The target is a nucleoside deaminase from Actinomycetota.

Target sequence: MLRTAYEEAANGLNEGGIPIGAALFHRDGTLLGAGHNRRIQEDDASVHAETDAFRKAGRRRDYPDCVMVTTLSPCWYCSGLVYQFNIGAVVIGEAENFYGGHDWLIEKGVEVIVLDDPECTEILKTFIHEHPEIWHEDIGL

Starting binder sequence: SLRELAAREVRRWRRSARGEERRAAERYLRAIERRDAETIKRTVNEMHRHLPVEARDALIDYEIELQLEARAN

Computed backbone of the complex, before any changes:
Amino acid sequence: MLRTAYEEAANGLNEGGIPIGAALFHRDGTLLGAGHNRRIQEDDASVHAETDAFRKAGRRRDYPDCVMVTTLSPCWYCSGLVYQFNIGAVVIGEAENFYGGHDWLIEKGVEVIVLDDPECTEILKTFIHEHPEIWHEDIGL
Amino acid sequence: SLRELAAREVRRWRRSARGEERRAAERYLRAIERRDAETIKRTVNEMHRHLPVEARDALIDYEIELQLEARAN
Repeated sequence: MLRTAYEEAANGLNEGGIPIGAALFHRDGTLLGAGHNRRIQEDDASVHAETDAFRKAGRRRDYPDCVMVTTLSPCWYCSGLVYQFNIGAVVIGEAENFYGGHDWLIEKGVEVIVLDDPECTEILKTFIHEHPEIWHEDIGL
Repeated sequence: SLRELAAREVRRWRRSARGEERRAAERYLRAIERRDAETIKRTVNEMHRHLPVEARDALIDYEIELQLEARAN
């Protein structure tokens, strides 16, 4: 699960983008869609890792049986996506570089797992150090 | 199963592991047997530079399964 999201983050970095990846899985382990932040690649601030994975999975009727796996804690925008569509669980690689909306998701009854994964933390931390202006823009600062 | 895959990959690593890595492999095998997700998480993160990729991925997938099962109950 996390490996798929991490590989999307690495692919995004190789394209020159922000290394944040995500994947939507069914609880049975089936990969439904994977994506990464594409704000640079597509010149579109609305393409987050979570939204890219969600659109790649296509229209579904079983979101409560799905797991959103992401390398970084979801922002308020993507936390809203999870809640609006009743995605059953979120698996978060790290919340050190950005602490988003997952406490609110917990309050709303969404299952949230934070892995505190050092590799997810390091790939994004290195990018932030090298490109602070791009990162600042992505988090609305 | 994810439990069996995790145990197999850790036993494979243990065959060549020595010192602290071997002690860590034994801790993983006990944690897998006991279904101890918290110990798996902590130890994987501490040893991430020493674990073969296959063992690390299998342990993380098993940790996720254990945590999802606990919340479903």

All structures and binding effects described here are computed predictions, not measurements.

Would I to R at binder position 60 be a step backward from the starting design? No, it is a predicted step forward. In the binder's fourth helix, I60 touches only target L2. R60 keeps that contact, reaches L115 and forms a salt bridge with D117. Arginine probably suits this spot because its long stem can lie against leucines while its charged tip meets an acid. This design becomes the reference, the best so far, on which further mutations are made.

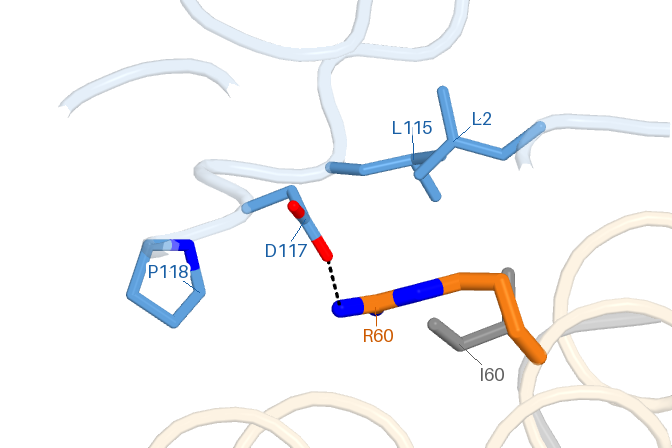
I to R at position 60 near target L2, L115, D117 and P118, with the old side chain gray, the new one orange and target residues blue. Here and below, any dashes link polar atoms that lie close in one sampled model; a bond that most other predictions lack is treated as absent in the text.

Is H to V at position 48 predicted to improve on the reference? No, it is a step backward. Both side chains rest against target P118 from a binder loop, and the binder even gains contacts with target R3, L115 and D117 elsewhere. The contacts do not explain the loss. H48 stays.

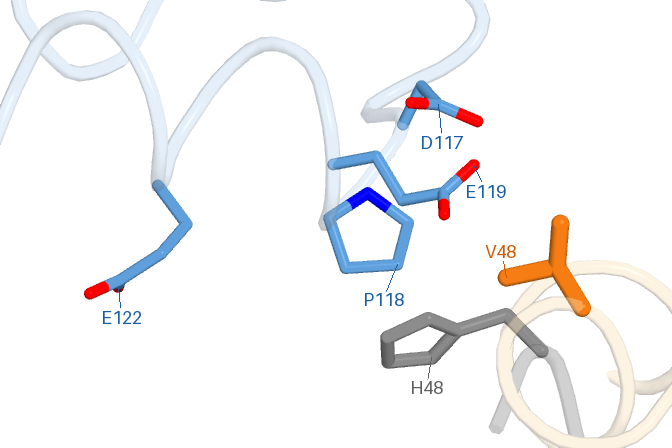
H to V at position 48, with target D117, P118, E119 and E122.

Does R to L at position 71 bring about stronger binding? Yes, stronger binding is predicted. Near the end of the fourth helix, R71 lies against target E111 and I113 and hydrogen-bonds to the backbone of V112. L71 gives up the bond but keeps both other contacts. A compact, nonpolar side chain may cover this strand at less cost than a flexible, charged one. The mutation joins the reference.

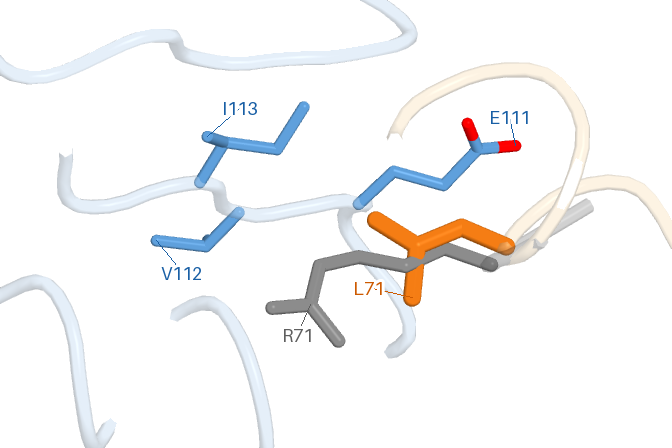
R to L at position 71, with target E111, V112 and I113.

Do Y to L at position 28 and N to I at position 45 together give the target a stronger partner? Yes, a stronger one in the prediction. Position 28, in the second helix, has no lasting target contact before or after. In the third helix, I45 trades asparagine's hydrogen bonds to the backbone of target L115 and D116 for packing against D116, and still meets P118. Binder R60 gains a backbone hydrogen bond to target L115 and leaves L2. Neither mutation can be credited alone, and both are carried forward.

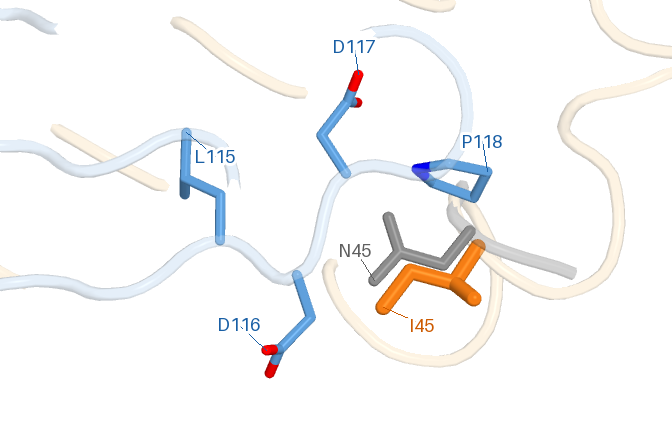
N to I at position 45, with target L115, D116, D117 and P118.

Would K to M at position 41 with R to S at position 60 set the binder back? Yes, predicted binding worsens sharply. K41, in the third helix, hydrogen-bonds to the backbone of target V114, lies along L115 and D116, and forms a salt bridge with D116. M41 keeps only the L115 contact. S60 merely grazes target L2 and L115, losing arginine's hydrogen bond and its salt bridge with D117. Removing both positive charges from this acidic loop is the likely cause, and the pair is dropped.

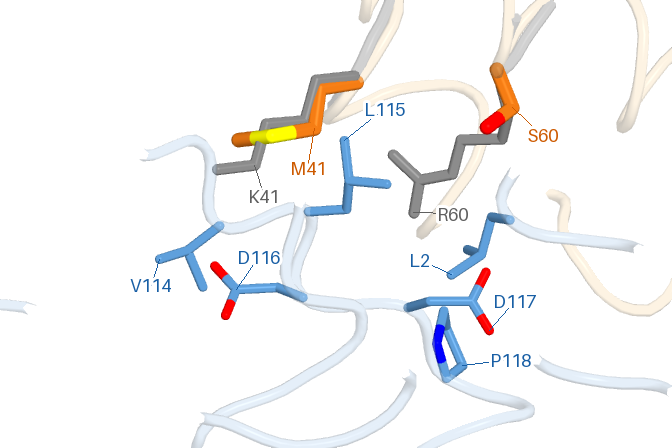
K to M at position 41 and R to S at position 60, with target L2, V114, L115, D116, D117 and P118.

Is the design with I to T at position 64 expected to surpass the reference? No, it falls behind. From the fourth helix, I64 fits against target M1, V91 and L115, whereas T64 reaches only V91. The smaller, more polar threonine seems a poor match for this hydrophobic patch, so I64 remains.

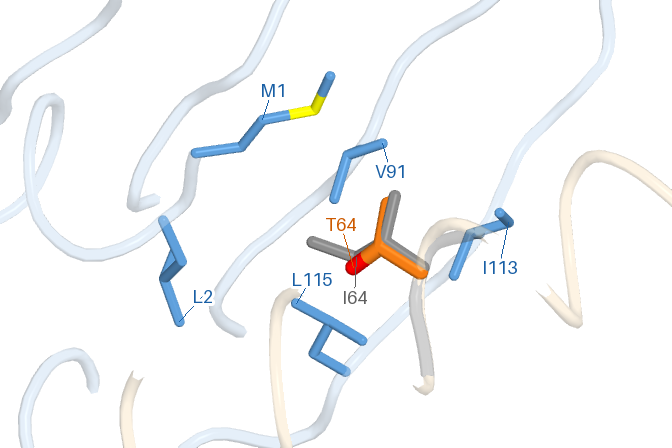
I to T at position 64, with target M1, L2, V91, I113 and L115.

Does E to L at position 63 strengthen binding? No, predicted binding weakens greatly. E63, in the fourth helix, only brushes target L115, and L63 makes fuller contact with it. However, binder R60 loses its packing and hydrogen bond with L115, while picking up target L2 and a salt bridge with E119. The new contact may come at the price of displacing a more useful neighbor. E63 is kept.

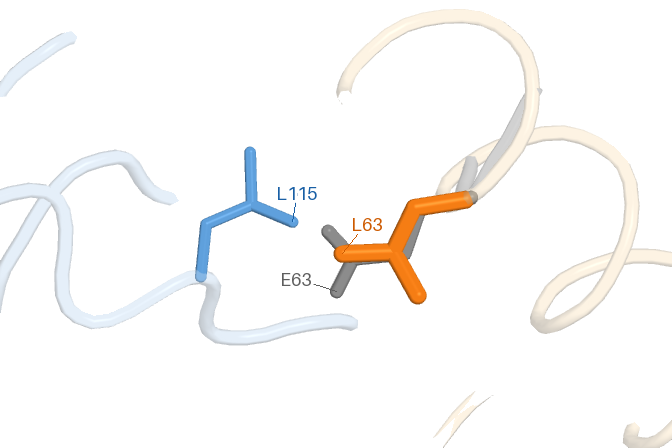
E to L at position 63, with target L115.

Could V to T at position 53 give the target a stronger partner? No, the prediction is for an equivalent one. These similarly shaped side chains both skim target R3 from the fourth helix, so the added hydroxyl apparently has little to gain or lose. The reference is unchanged.

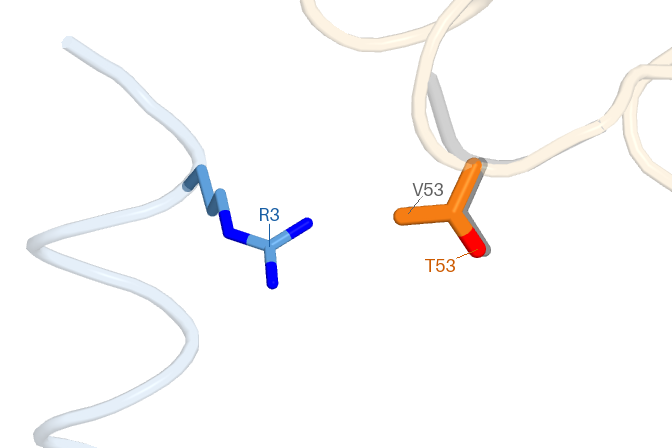
V to T at position 53, with target R3.

Would L to R at position 71 be a step backward? Yes, binding is predicted to worsen. Arginine restores the hydrogen bond to the backbone of target V112 and still contacts E111 and I113. This agrees with the earlier comparison at this position: an extra hydrogen bond need not make a better design. L71 stays.

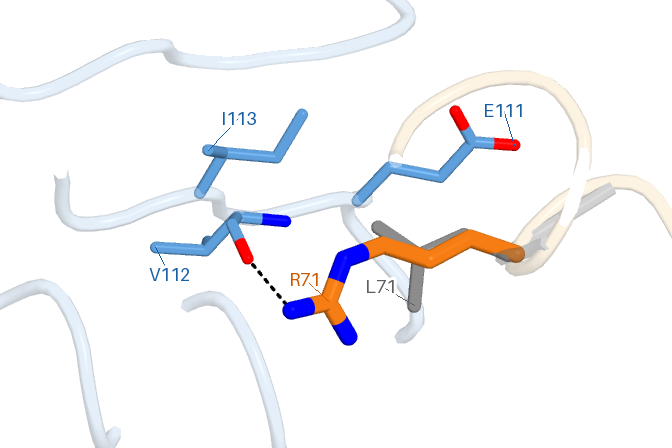
L to R at position 71, with target E111, V112 and I113.

Are E to A at position 63 and L to A at position 71 together predicted to be an improvement? No, they are a large step backward. A63 has no consistent target contact, and A71 retains target E111 but loses I113. Although the backbone of binder L68 gains a hydrogen bond to target R27, binder K41 loses its bond to V114 and its hold on D116. Shortening both side chains may let the binder shift, but their shares cannot be separated. Neither is kept.

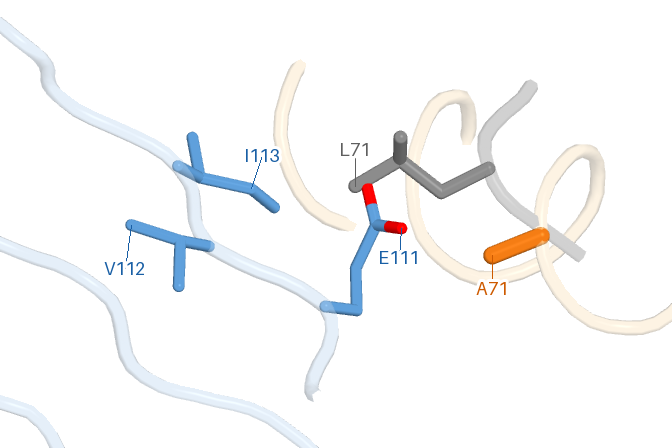
L to A at position 71, with target E111, V112 and I113.

Does E to H at position 63 lead to tighter binding? No, much weaker binding is predicted. H63 only grazes target I113 and L115, and binder R60 again loses its packing and hydrogen bond with L115. Two quite different replacements thus disturb the same neighbor. E63 sits about one helical turn from R60, and its negative charge may help position that arginine. It stays in place.

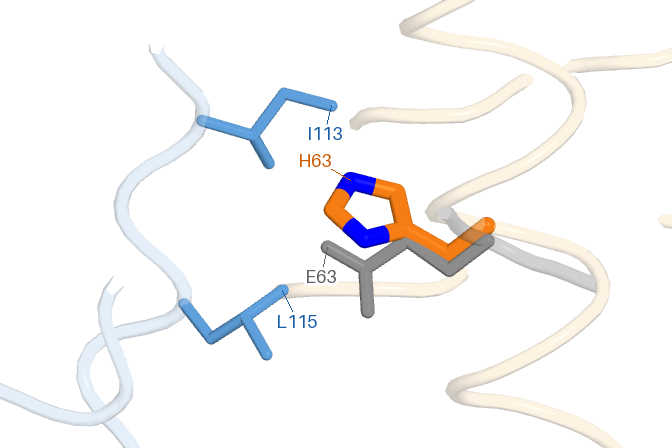
E to H at position 63, with target I113 and L115.

Does R to S at position 60, on its own, offer the target a stronger partner? No, the computed partner is weaker. Serine makes only glancing contact with target L2 and L115, and forms neither the L115 hydrogen bond nor the D117 salt bridge. The loss is smaller than when position 41 also carries methionine, suggesting that both mutations hurt in that pair. R60 is retained.

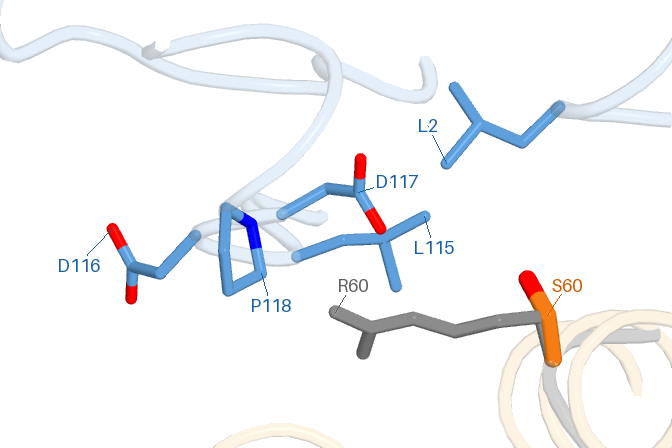
R to S at position 60, with target L2, L115, D116, D117 and P118.

Would L to F at position 68 be a setback? No, the prediction is more like standing still. From the fourth helix, L68 touches target I113, while the larger F68 also reaches V67, A89, V91 and E111. There is apparently room for a ring on these strands, but the wider contact brings no clear benefit. The reference keeps L68.

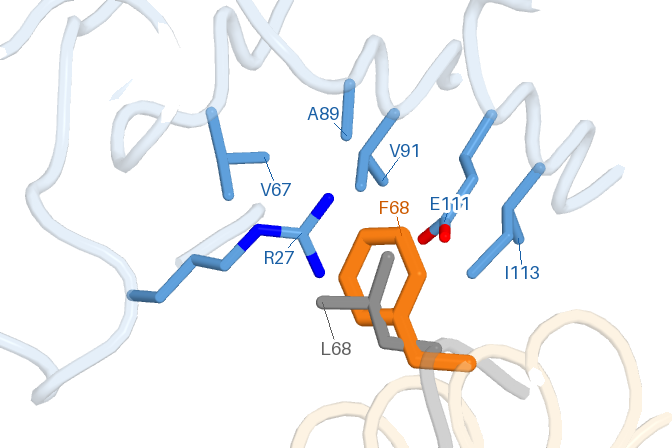
L to F at position 68, with target R27, V67, A89, V91, E111 and I113.

Is the design with K to T at position 41 and E to D at position 63 predicted to beat the reference? No, it falls far behind. T41 just brushes target L115, without lysine's bond to V114 or salt bridge with D116. D63 keeps glutamate's charge and faint L115 contact on a shorter side chain. The visible losses are at position 41, but either mutation could contribute, and both are discarded.

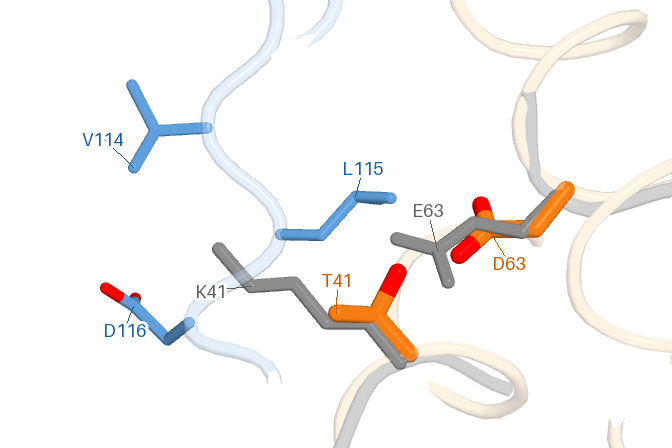
K to T at position 41 and E to D at position 63, with target V114, L115 and D116.

Does I to A at position 45 produce stronger binding? No, modelled binding weakens sharply. Alanine still meets target P118 but no longer reaches D116, and binder R60 loses its hydrogen bond to L115. New contacts, from binder H48 to target E122 and from R60 to D117, do not compensate. Isoleucine's bulk probably helps seat the binder against this loop, and I45 remains.

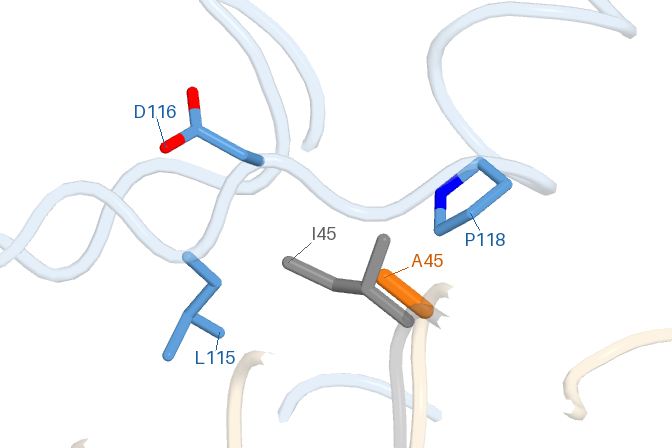
I to A at position 45, with target L115, D116 and P118.

Might L to F at position 71 make a stronger partner for the target? No, a weaker one is expected. F71 touches target E111 but loses I113. Since arginine also trails leucine here, the site seems to favor a nonpolar side chain of moderate size and suitable shape. L71 is kept.

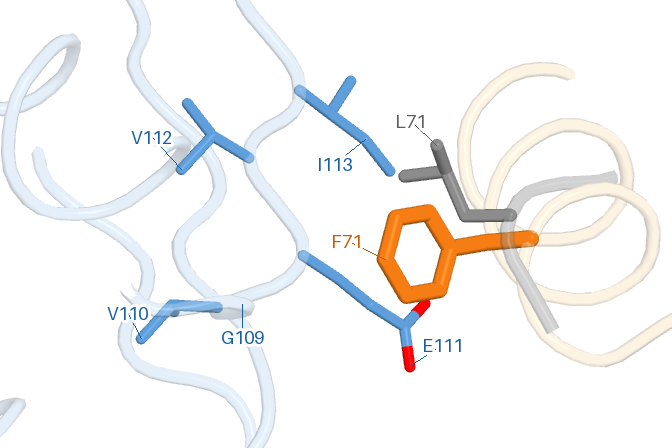
L to F at position 71, with target G109, V110, E111, V112 and I113.

Would D to L at position 57 with R to A at position 60 move the binder backward? Yes, predicted binding worsens greatly. In the fourth helix, L57 lies against target L2 and R3 but cannot keep aspartate's salt bridge with R3. A60 touches only L2, giving up L115 and D117, and binder I45 loses target D116. Binder E54 and R56 form substitute salt bridges with target R3 and D117, respectively, which apparently do not suffice. The effect of position 57 is not isolated, and both mutations are dropped.

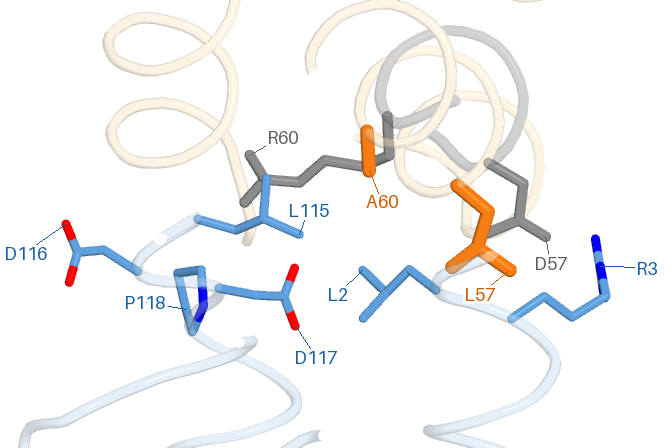
D to L at position 57 and R to A at position 60, with target L2, R3, L115, D116, D117 and P118.

Is I to Q at position 64 predicted to be an advance on the reference? No, it is a major step backward. The binder can no longer be placed reliably on the target, so new contacts cannot be described. As with threonine, a polar group probably suits target M1, V91 and L115 poorly. I64 stays.

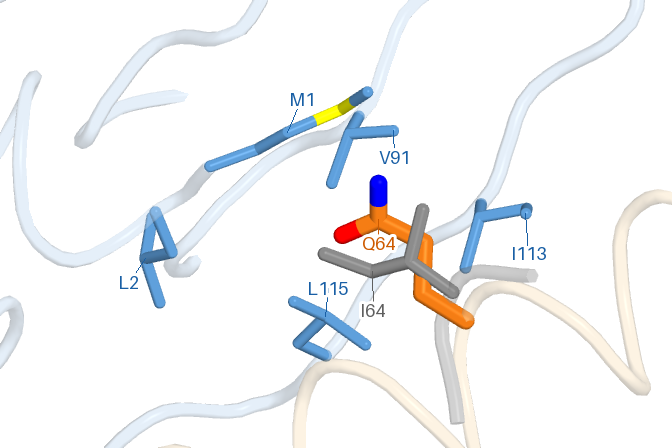
I to Q at position 64, with target M1, L2, V91, I113 and L115.

Does K to V at position 41 bring about stronger binding? No, binding is predicted to be far weaker, and the binder's placement becomes uncertain. Valine has neither the reach nor the charged amine that lysine uses to engage target V114 and D116, which plausibly explains the loss. K41 is retained.

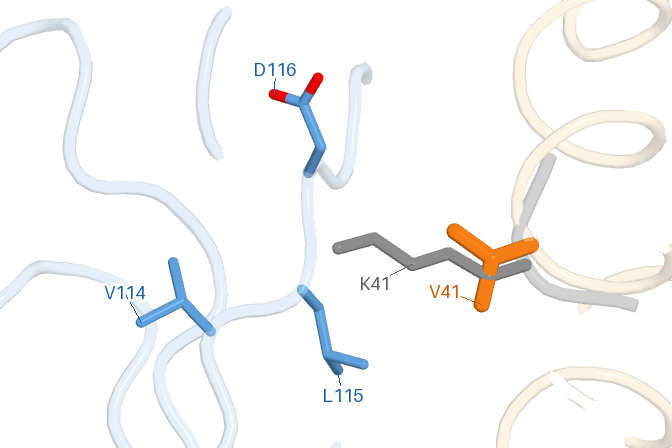
K to V at position 41, with target V114, L115 and D116.

The best design overall carries Y to L at position 28, N to I at position 45, I to R at position 60 and R to L at position 71. It is predicted to bind far better than the start, with a confidently modelled interface.

Final binder sequence: SLRELAAREVRRWRRSARGEERRAAERLLRAIERRDAETIKRTVIEMHRHLPVEARDALRDYEIELQLEALAN

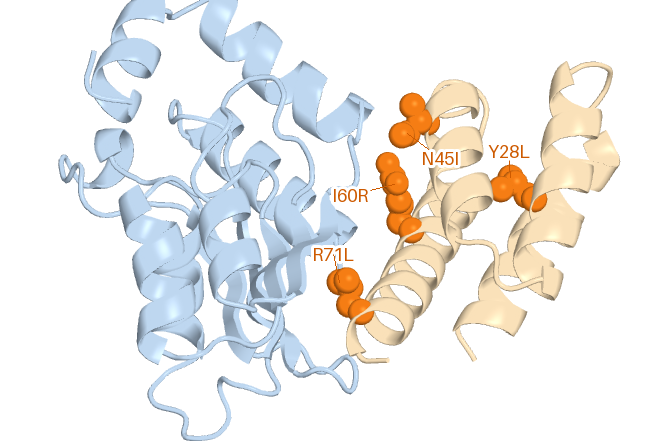
The whole final complex, with the target pale blue, the binder pale orange and side chains that differ from the start as orange spheres.

For this target, the predictions favor long, positively charged side chains at binder positions 41 and 60. K41 and R60 pair with target D116 and D117, respectively, while also bonding to the nearby backbone and lying against L115. Hydrophobic side chains of the right size are favored alongside them: I64 against target M1, V91 and L115, I45 against D116 and P118, and L71 against E111 and I113. Position 68 accepts leucine or phenylalanine about equally.

The predictions also favor keeping H48 beside target P118, and keeping E63, which hardly meets the target but may support R60. Binder D57 pairs with target R3, D61 bonds to the backbone of M1, and Q67 rests on I113, although none is tested alone. The changes to avoid are short or uncharged side chains at 41 and 60, polar ones at 64, alanine at 45, and arginine or phenylalanine at 71. Added contacts are not enough in themselves, especially when they disturb the hold of K41 and R60 on the target's acidic loop.